# Side-chain swaps in a nanobody against Acinetobacter TusB

A helix-borne tyrosine stands out at this site on TusB, a sulfurtransferase complex subunit from Acinetobacter. Beside it lie a serine, a run of hydrophobic side chains and a neighbouring strand. All structures and binding outcomes here came from computation, not measurement.

Target sequence: MSDQTLYLIQSDYAATAPVLDQLAQLHASDDQVVLMGESVLYLDHAFVQQLPQVYILRNDAEILISPLSENIALLDYSEFADLCLKFSRCISMK

Starting nanobody: EVQLVESGGRLVRTGGSLRLSCAASGLTGDVILQSWFRQAPGKEREVVADIMFDGDGTSHADFVKGRFTISRDNAKNTVYLQMNSLKPEDTAVYYCARLVSTGNIVPYHWGQGTQVTVSS

Predicted starting complex, target first:
Amino acid sequence: MSDQTLYLIQSDYAATAPVLDQLAQLHASDDQVVLMGESVLYLDHAFVQQLPQVYILRNDAEILISPLSENIALLDYSEFADLCLKFSRCISMK
Amino acid sequence: EVQLVESGGRLVRTGGSLRLSCAASGLTGDVILQSWFRQAPGKEREVVADIMFDGDGTSHADFVKGRFTISRDNAKNTVYLQMNSLKPEDTAVYYCARLVSTGNIVPYHWGQGTQVTVSS
Repeated sequence: MSDQTLYLIQSDYAATAPVLDQLAQLHASDDQVVLMGESVLYLDHAFVQQLPQVYILRNDAEILISPLSENIALLDYSEFADLCLKFSRCISMK
Repeated sequence: EVQLVESGGRLVRTGGSLRLSCAASGLTGDVILQSWFRQAPGKEREVVADIMFDGDGTSHADFVKGRFTISRDNAKNTVYLQMNSLKPEDTAVYYCARLVSTGNIVPYHWGQGTQVTVSS
């Protein structure tokens, strides 16, 4: 049974850089990350680019104007619901 | 403590319609997502439909093929699942669920489930 954590990044634009810096200190190699809301504007952050997989919600991706890199996966709400169900620990960071 | 109470499950014939309700009370924290799941005997629980607590975003599983519609009435703290053109394979216990951020922890909260049985 996996002890992995799912992190939901719910910070506004101004708060997201320090939140990602905190996440970099907490993140274990098998943990997963969802960027939500304005936090999706930080796809070029060094930590985000280093992760093998980062999820964003399809609806939040509407504010993005650049092509997504290979490590970004889009989720609809049902896929998001399933993802959250698979982890024993989900943590929101704002 | 969040309490979610489903109602509306019953026996219906193939082709029939049914509306499930999920009333919530005792809400604390920030609700992120409200969902209906179902579980048939011997199968894993699966997502049926979802609605964001804020905004109008919804999603429905492919296997309901536009037959089911999730909606909400936030004034009543209630989420609905309108189920049309029911088939025997829709027979399951239907659960409402809320993904709720309480402090930094984001647990699912589950209702008790309501049985839907579709006869041929």

Numbering runs sequentially along each chain rather than following an antibody scheme. Each step was compared with the parent sequence, meaning the best design up to that point, and only swaps from beneficial steps were carried forward.

## Step 1: S35→Y + D50→F

S35→Y + D50→F was predicted to be deleterious. In the parent, D50 of CDR2 lay against target Y77 and hydrogen-bonded to the side chain and backbone of target S78, while S35 of CDR1 only grazed target A81. The variant could not be placed reliably. Two new aromatic rings may have crowded the helix, though neither could be blamed alone.

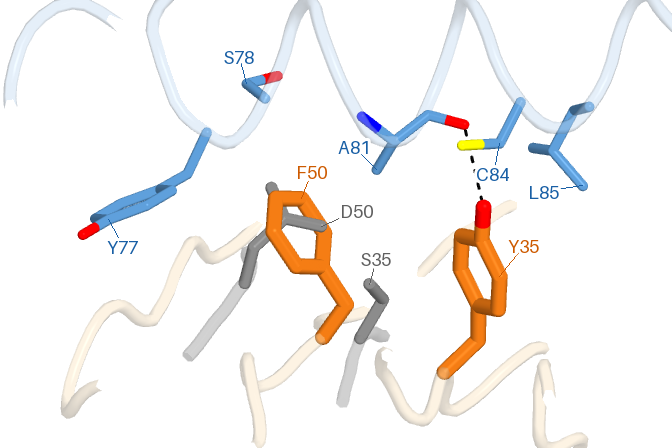
S35→Y + D50→F near target Y77, S78 and A81, with old side chains gray, new ones orange and target residues blue. Throughout, dashed lines are the polar contacts of just the one model drawn; the text follows the consensus of the predictions, so the two can differ.

## Step 2: S59→Y

On its own, S59→Y was predicted to be strongly deleterious. This CDR2 serine had rested against target Y77 and hydrogen-bonded to target S78. No dependable model of the complex emerged with tyrosine, whose ring probably needed too much room and held its hydroxyl too far out to replace the serine's.

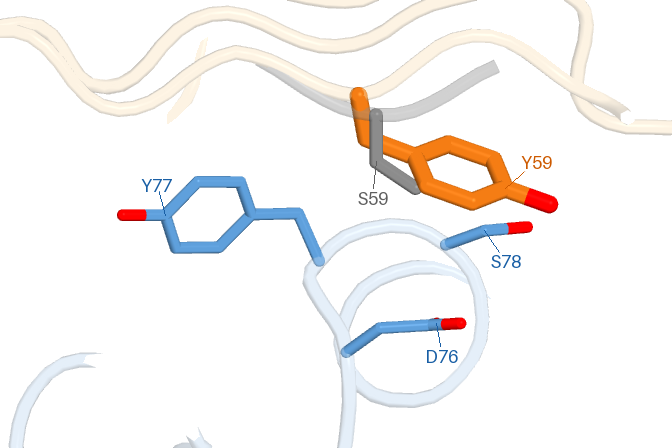
S59→Y beside target D76, Y77 and S78.

## Step 3: I32→L + V106→L

The prediction for I32→L + V106→L was deleterious. I32 of CDR1 had touched target F80. V106 of CDR3 had nestled among target L8, C90, I91 and S92, pairing its backbone with that of C90. The variant's binding mode was uncertain. Leucine is still hydrophobic but branches farther from the backbone, so shape may have mattered at either position.

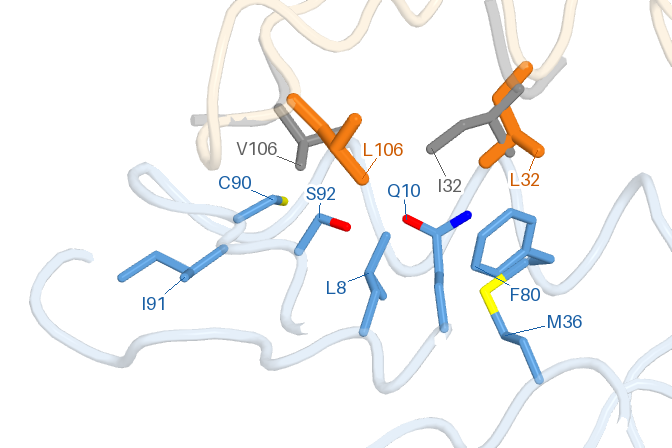
I32→L + V106→L with target L8, F80 and C90 through S92.

## Step 4: S59→R + S101→D

Together, S59→R + S101→D were predicted to be deleterious. Arginine replaced the small serine beside target Y77 and S78, and aspartate entered CDR3 where S101 had just brushed target Q10, S92 and K94. The new contacts could not be assigned with confidence. Crowding at binder position 59 would agree with step 2, but the aspartate may also have contributed.

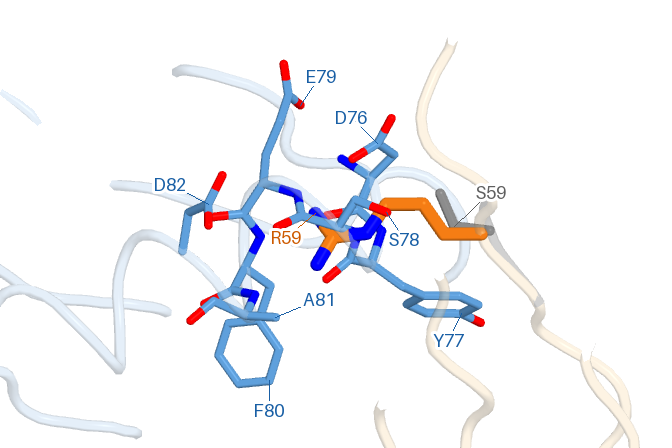
S59→R, with the variant laid onto the parent's pose, near target Y77, S78 and D82.

## Step 5: G55→N

G55→N was predicted to be beneficial and entered the parent sequence. The CDR2 glycine had made no lasting contact, whereas asparagine came into glancing contact with target N59 and Y77. A polar side chain suits such a partly exposed rim, although contacts this light offered only a tentative explanation.

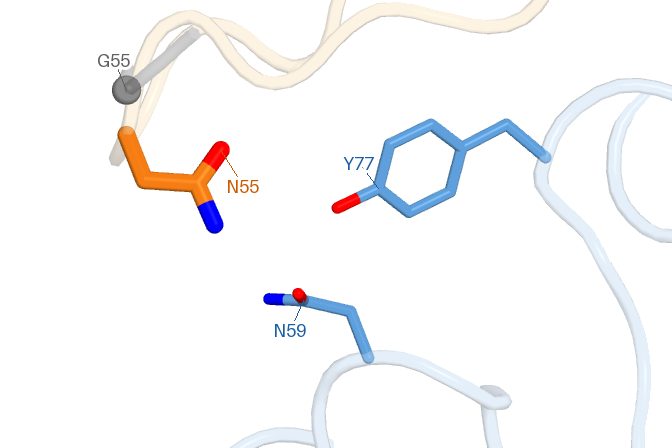
G55→N near target N59 and Y77.

## Step 6: D50→F + N104→M

D50→F + N104→M came out as strongly deleterious in the prediction, and no trustworthy arrangement was found. Phenylalanine could not supply the hydrogen bonds that D50 had made to target S78. N104 of CDR3 had bonded to target S92 backbone to backbone, which methionine could in principle still do. That put more suspicion on the ring, without isolating it.

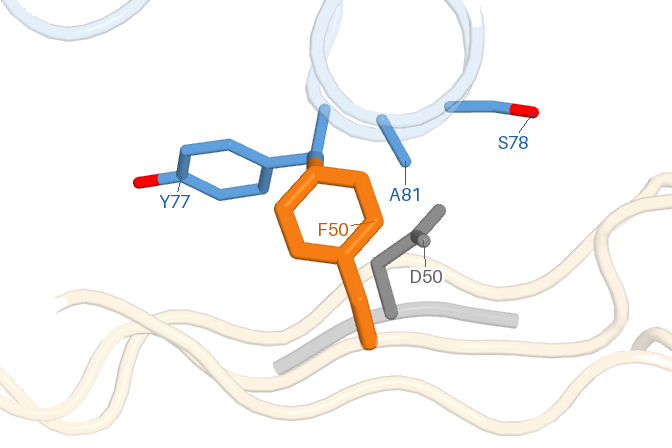
D50→F beside target Y77, S78 and A81.

## Step 7: D50→I + L99→I

A strongly deleterious effect was predicted for D50→I + L99→I. L99 of CDR3 had leaned on target F80 and C84, and D50 had been a polar partner for target S78. With no reliable model of the variant, two explanations stayed open: I50 could not satisfy the serine's hydroxyl, or I99 fitted the hydrophobic patch less well.

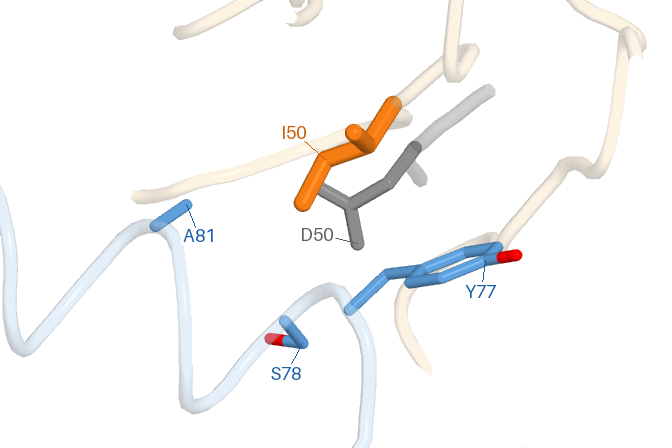
D50→I with target Y77, S78 and A81.

## Step 8: D50→N + D54→S

D50→N + D54→S was predicted to be strongly beneficial, and both swaps were kept. N50 still touched target Y77 and hydrogen-bonded to target S78, though it lost the packing and backbone bond there. Binder S59 also lost its bond to that serine. Meanwhile I32 gained contact with target Q10, and L33 with target Y77 and F80.

Position 54 of CDR2 made no steady contact before or after. Removing two negative charges may have helped against this acidic target, as may the closer CDR1 packing, but the credit belonged to the pair.

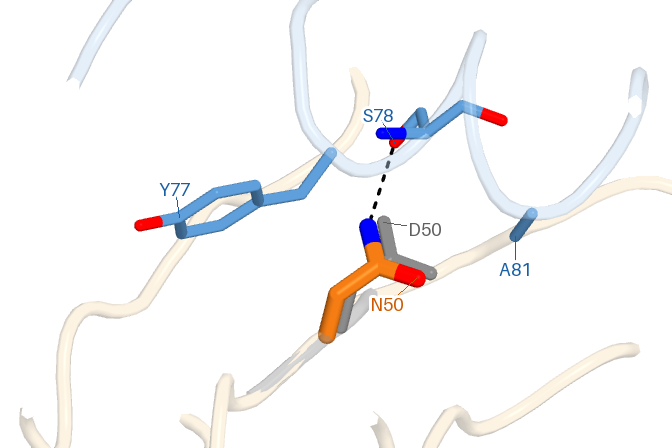
D50→N next to target Y77, S78 and A81.

## Step 9: V31→T + N104→G

Predicted to be beneficial, V31→T + N104→G became part of the parent sequence. Neither valine nor threonine at CDR1 position 31 engaged the target steadily, and G104 kept the backbone bond to target S92. Elsewhere, M52 of CDR2 gained contact with target M36. The loops may have settled differently, but the contacts at the swapped positions did not explain the gain.

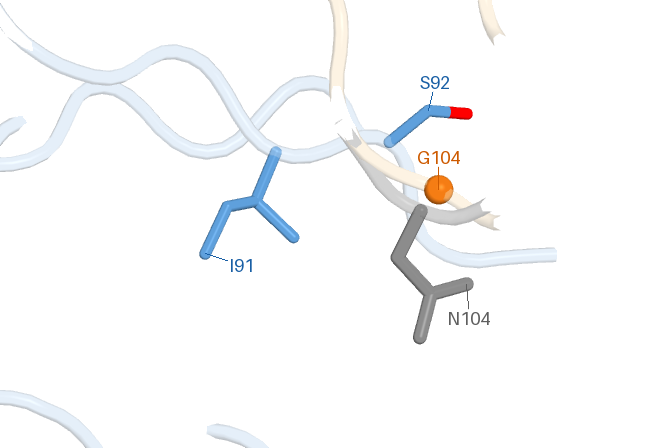
N104→G beside target I91 and S92.

## Step 10: D30→Q + N50→E

The pair D30→Q + N50→E was predicted to be strongly deleterious. In CDR1, the salt bridge from D30 to target K94 gave way to a faint contact. E50 touched target Y77 and S78 and still hydrogen-bonded to the serine, but binder L33 came away from the tyrosine. Either the missing charge pair or the extra length and charge of glutamate could have been responsible.

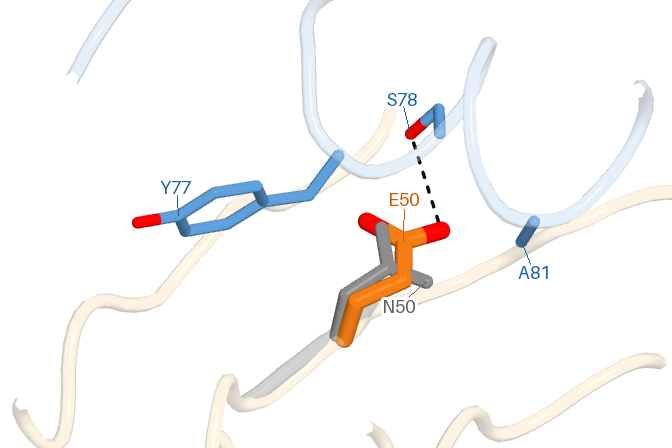
N50→E with target Y77, S78 and A81.

## Step 11: I32→Y + M52→L

For I32→Y + M52→L, the predicted effect was strongly deleterious. Y32 lay against target L8 and M36 instead of Q10 and F80, while L52 kept target Y77 but lost M36. Binder I105 picked up target I91 as V106 let go of it, L33 lost target Y77, and L99 lost target F80. Such widespread changes suggested that the fit had shifted across all three loops.

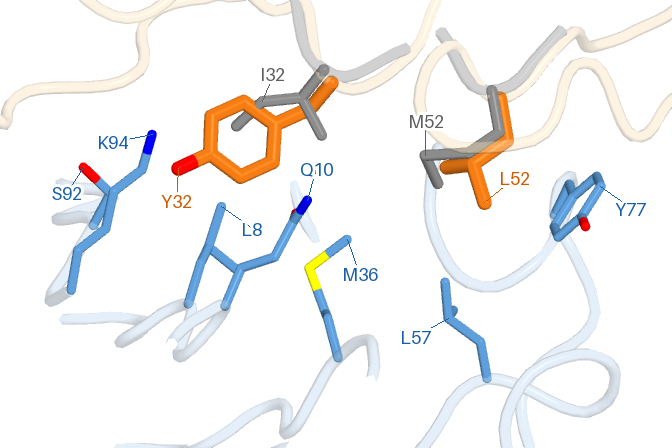
I32→Y + M52→L among target L8, Q10, M36 and Y77.

## Step 12: D30→G

D30→G was predicted to be neutral, so the parent kept its aspartate. Glycine gave up the salt bridge to target K94 and put nothing in its place. Exposed charge pairs often contribute little because water competes for both partners. This result pointed to E50 as the likelier problem in step 10.

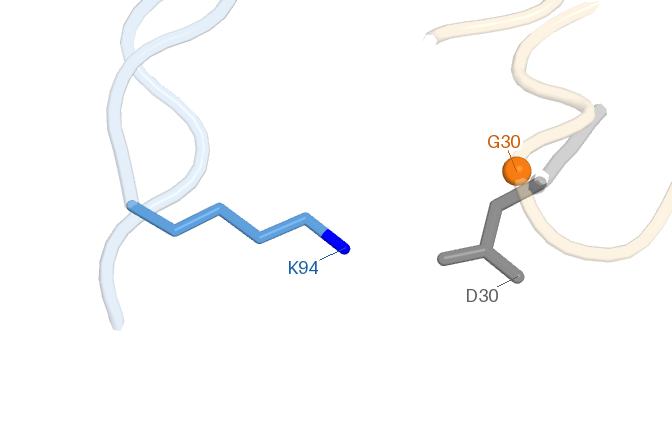
D30→G near target K94.

## Step 13: M52→Q

The single swap M52→Q was predicted to be strongly deleterious. Glutamine stayed against target Y77 and even hydrogen-bonded to it, but contact with target M36 disappeared, as did that between binder L99 and target F80. The two side chains are similar in length, so the likely cost was putting a polar amide where a nonpolar thioether had fitted.

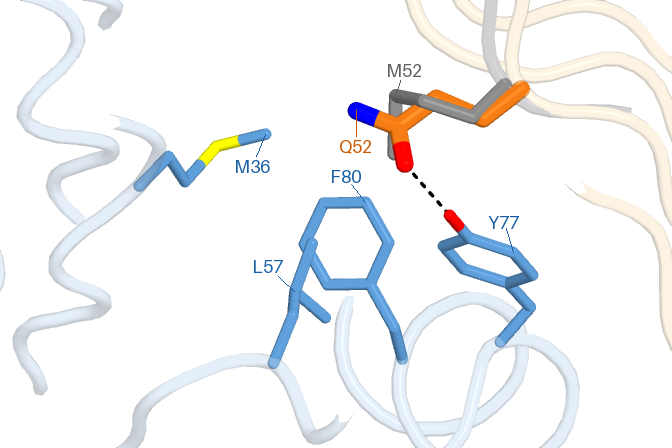
M52→Q among target M36, L57, Y77 and F80.

## Step 14: N50→D

The reversal N50→D was predicted to be neutral, and asparagine stayed. Aspartate recovered its packing and backbone bond at target S78. Binder S59 bonded to that serine again, and N55 bonded to target Y77. The extra hydrogen bonds brought no net gain, perhaps because burying a charge offset them. This also hinted that D54→S mattered in step 8, although the background had since changed.

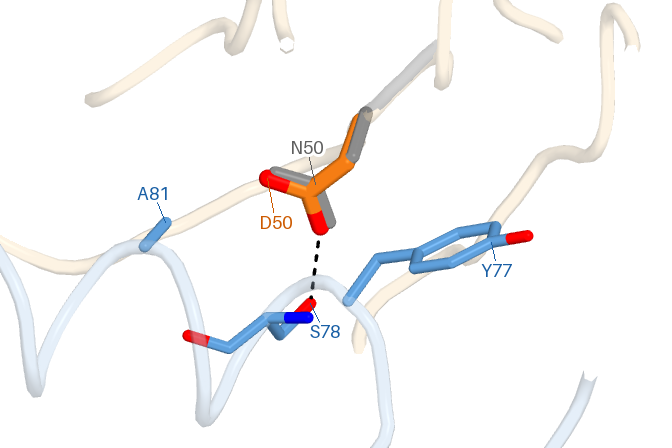
N50→D beside target Y77, S78 and A81.

## Step 15: I32→N + N50→M

I32→N + N50→M was predicted to be strongly deleterious. I32 had contacted target Q10 and F80, and N50 target Y77 and S78, but the variant had no well-defined placement. Both swaps plausibly mismatched their surroundings, putting an amide by the target's phenylalanine and a long, greasy side chain by its serine.

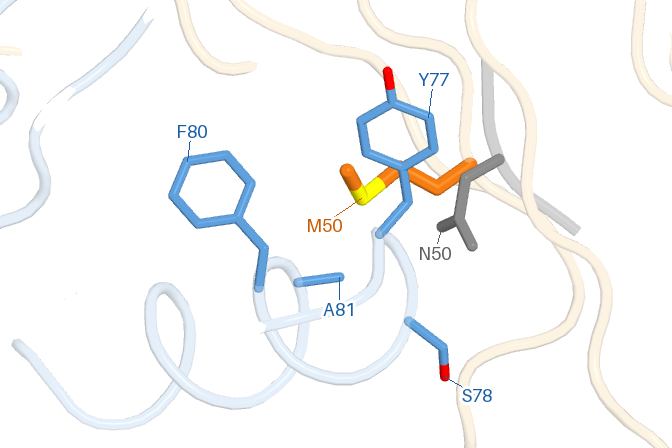
N50→M near target Y77, S78, F80 and A81.

## Step 16: M52→L + G57→S

A deleterious outcome was predicted for M52→L + G57→S. In CDR2, S57 settled against target Y77, which glycine had only skimmed. However, L52 again held that tyrosine without reaching target M36, while L33 lost target Y77 and L99 lost target F80. The resemblance to step 11 suggested that branched leucine lacked methionine's reach, though it was never tested alone.

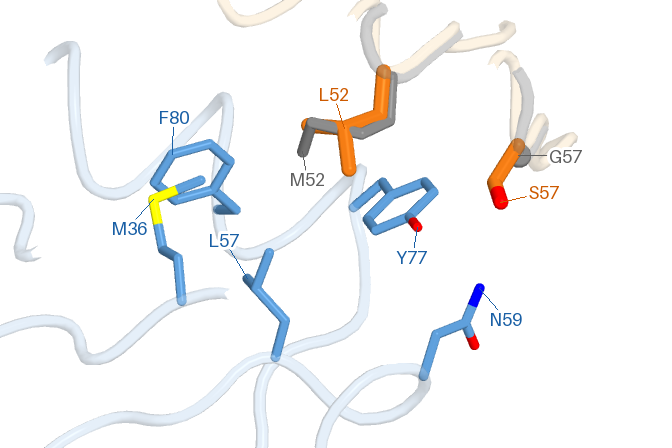
M52→L + G57→S with target M36, Y77 and F80.

## The best design and what TusB wants

The best design came from step 9 and carried V31→T + D50→N + D54→S + G55→N + N104→G. Together these swaps were predicted to be strongly beneficial relative to the start, and the interface was modelled with confidence.

Final nanobody: EVQLVESGGRLVRTGGSLRLSCAASGLTGDTILQSWFRQAPGKEREVVANIMFSNDGTSHADFVKGRFTISRDNAKNTVYLQMNSLKPEDTAVYYCARLVSTGGIVPYHWGQGTQVTVSS

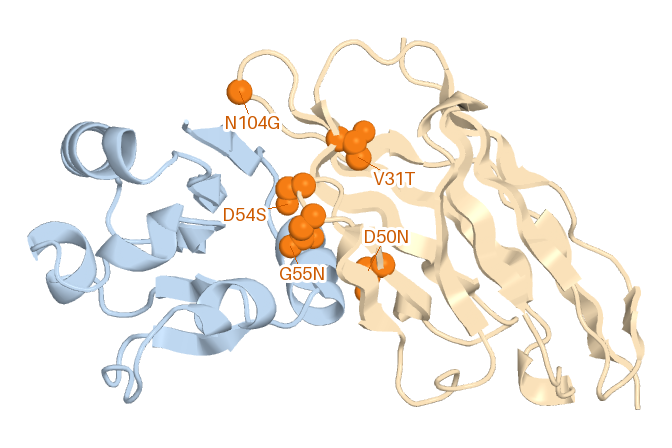
The whole final complex, with the target pale blue, the binder pale orange and side chains that differ from the start as orange spheres.

The predictions favored a binder that covered the target's helix with well-fitted hydrophobic side chains. I32, L33 and L99 gathered around target F80, while F37, Y108 and W110 covered target L85, although L33 and those three aromatics were never varied. Along the strand, binder G104 and V106 paired their backbones with target S92 and C90, with no side chain needed at 104.

Around target Y77 and S78, the models preferred a binder with flexible, nonpolar methionine at 52, small serine at 59, and short, polar asparagine or aspartate at 50. Asparagine at 55 helped at the rim. S54, T31 and G104 arrived only in pairs, so their individual worth remained uncertain, and the salt bridge to target K94 appeared dispensable.

The predictions argued against bulk at binder position 59 and glutamine at 52. On the weaker evidence of paired swaps, they also disfavored long or hydrophobic residues at 50, leucine at 52 and replacements for I32. Overall, they favored preserving close hydrophobic packing over adding hydrogen bonds.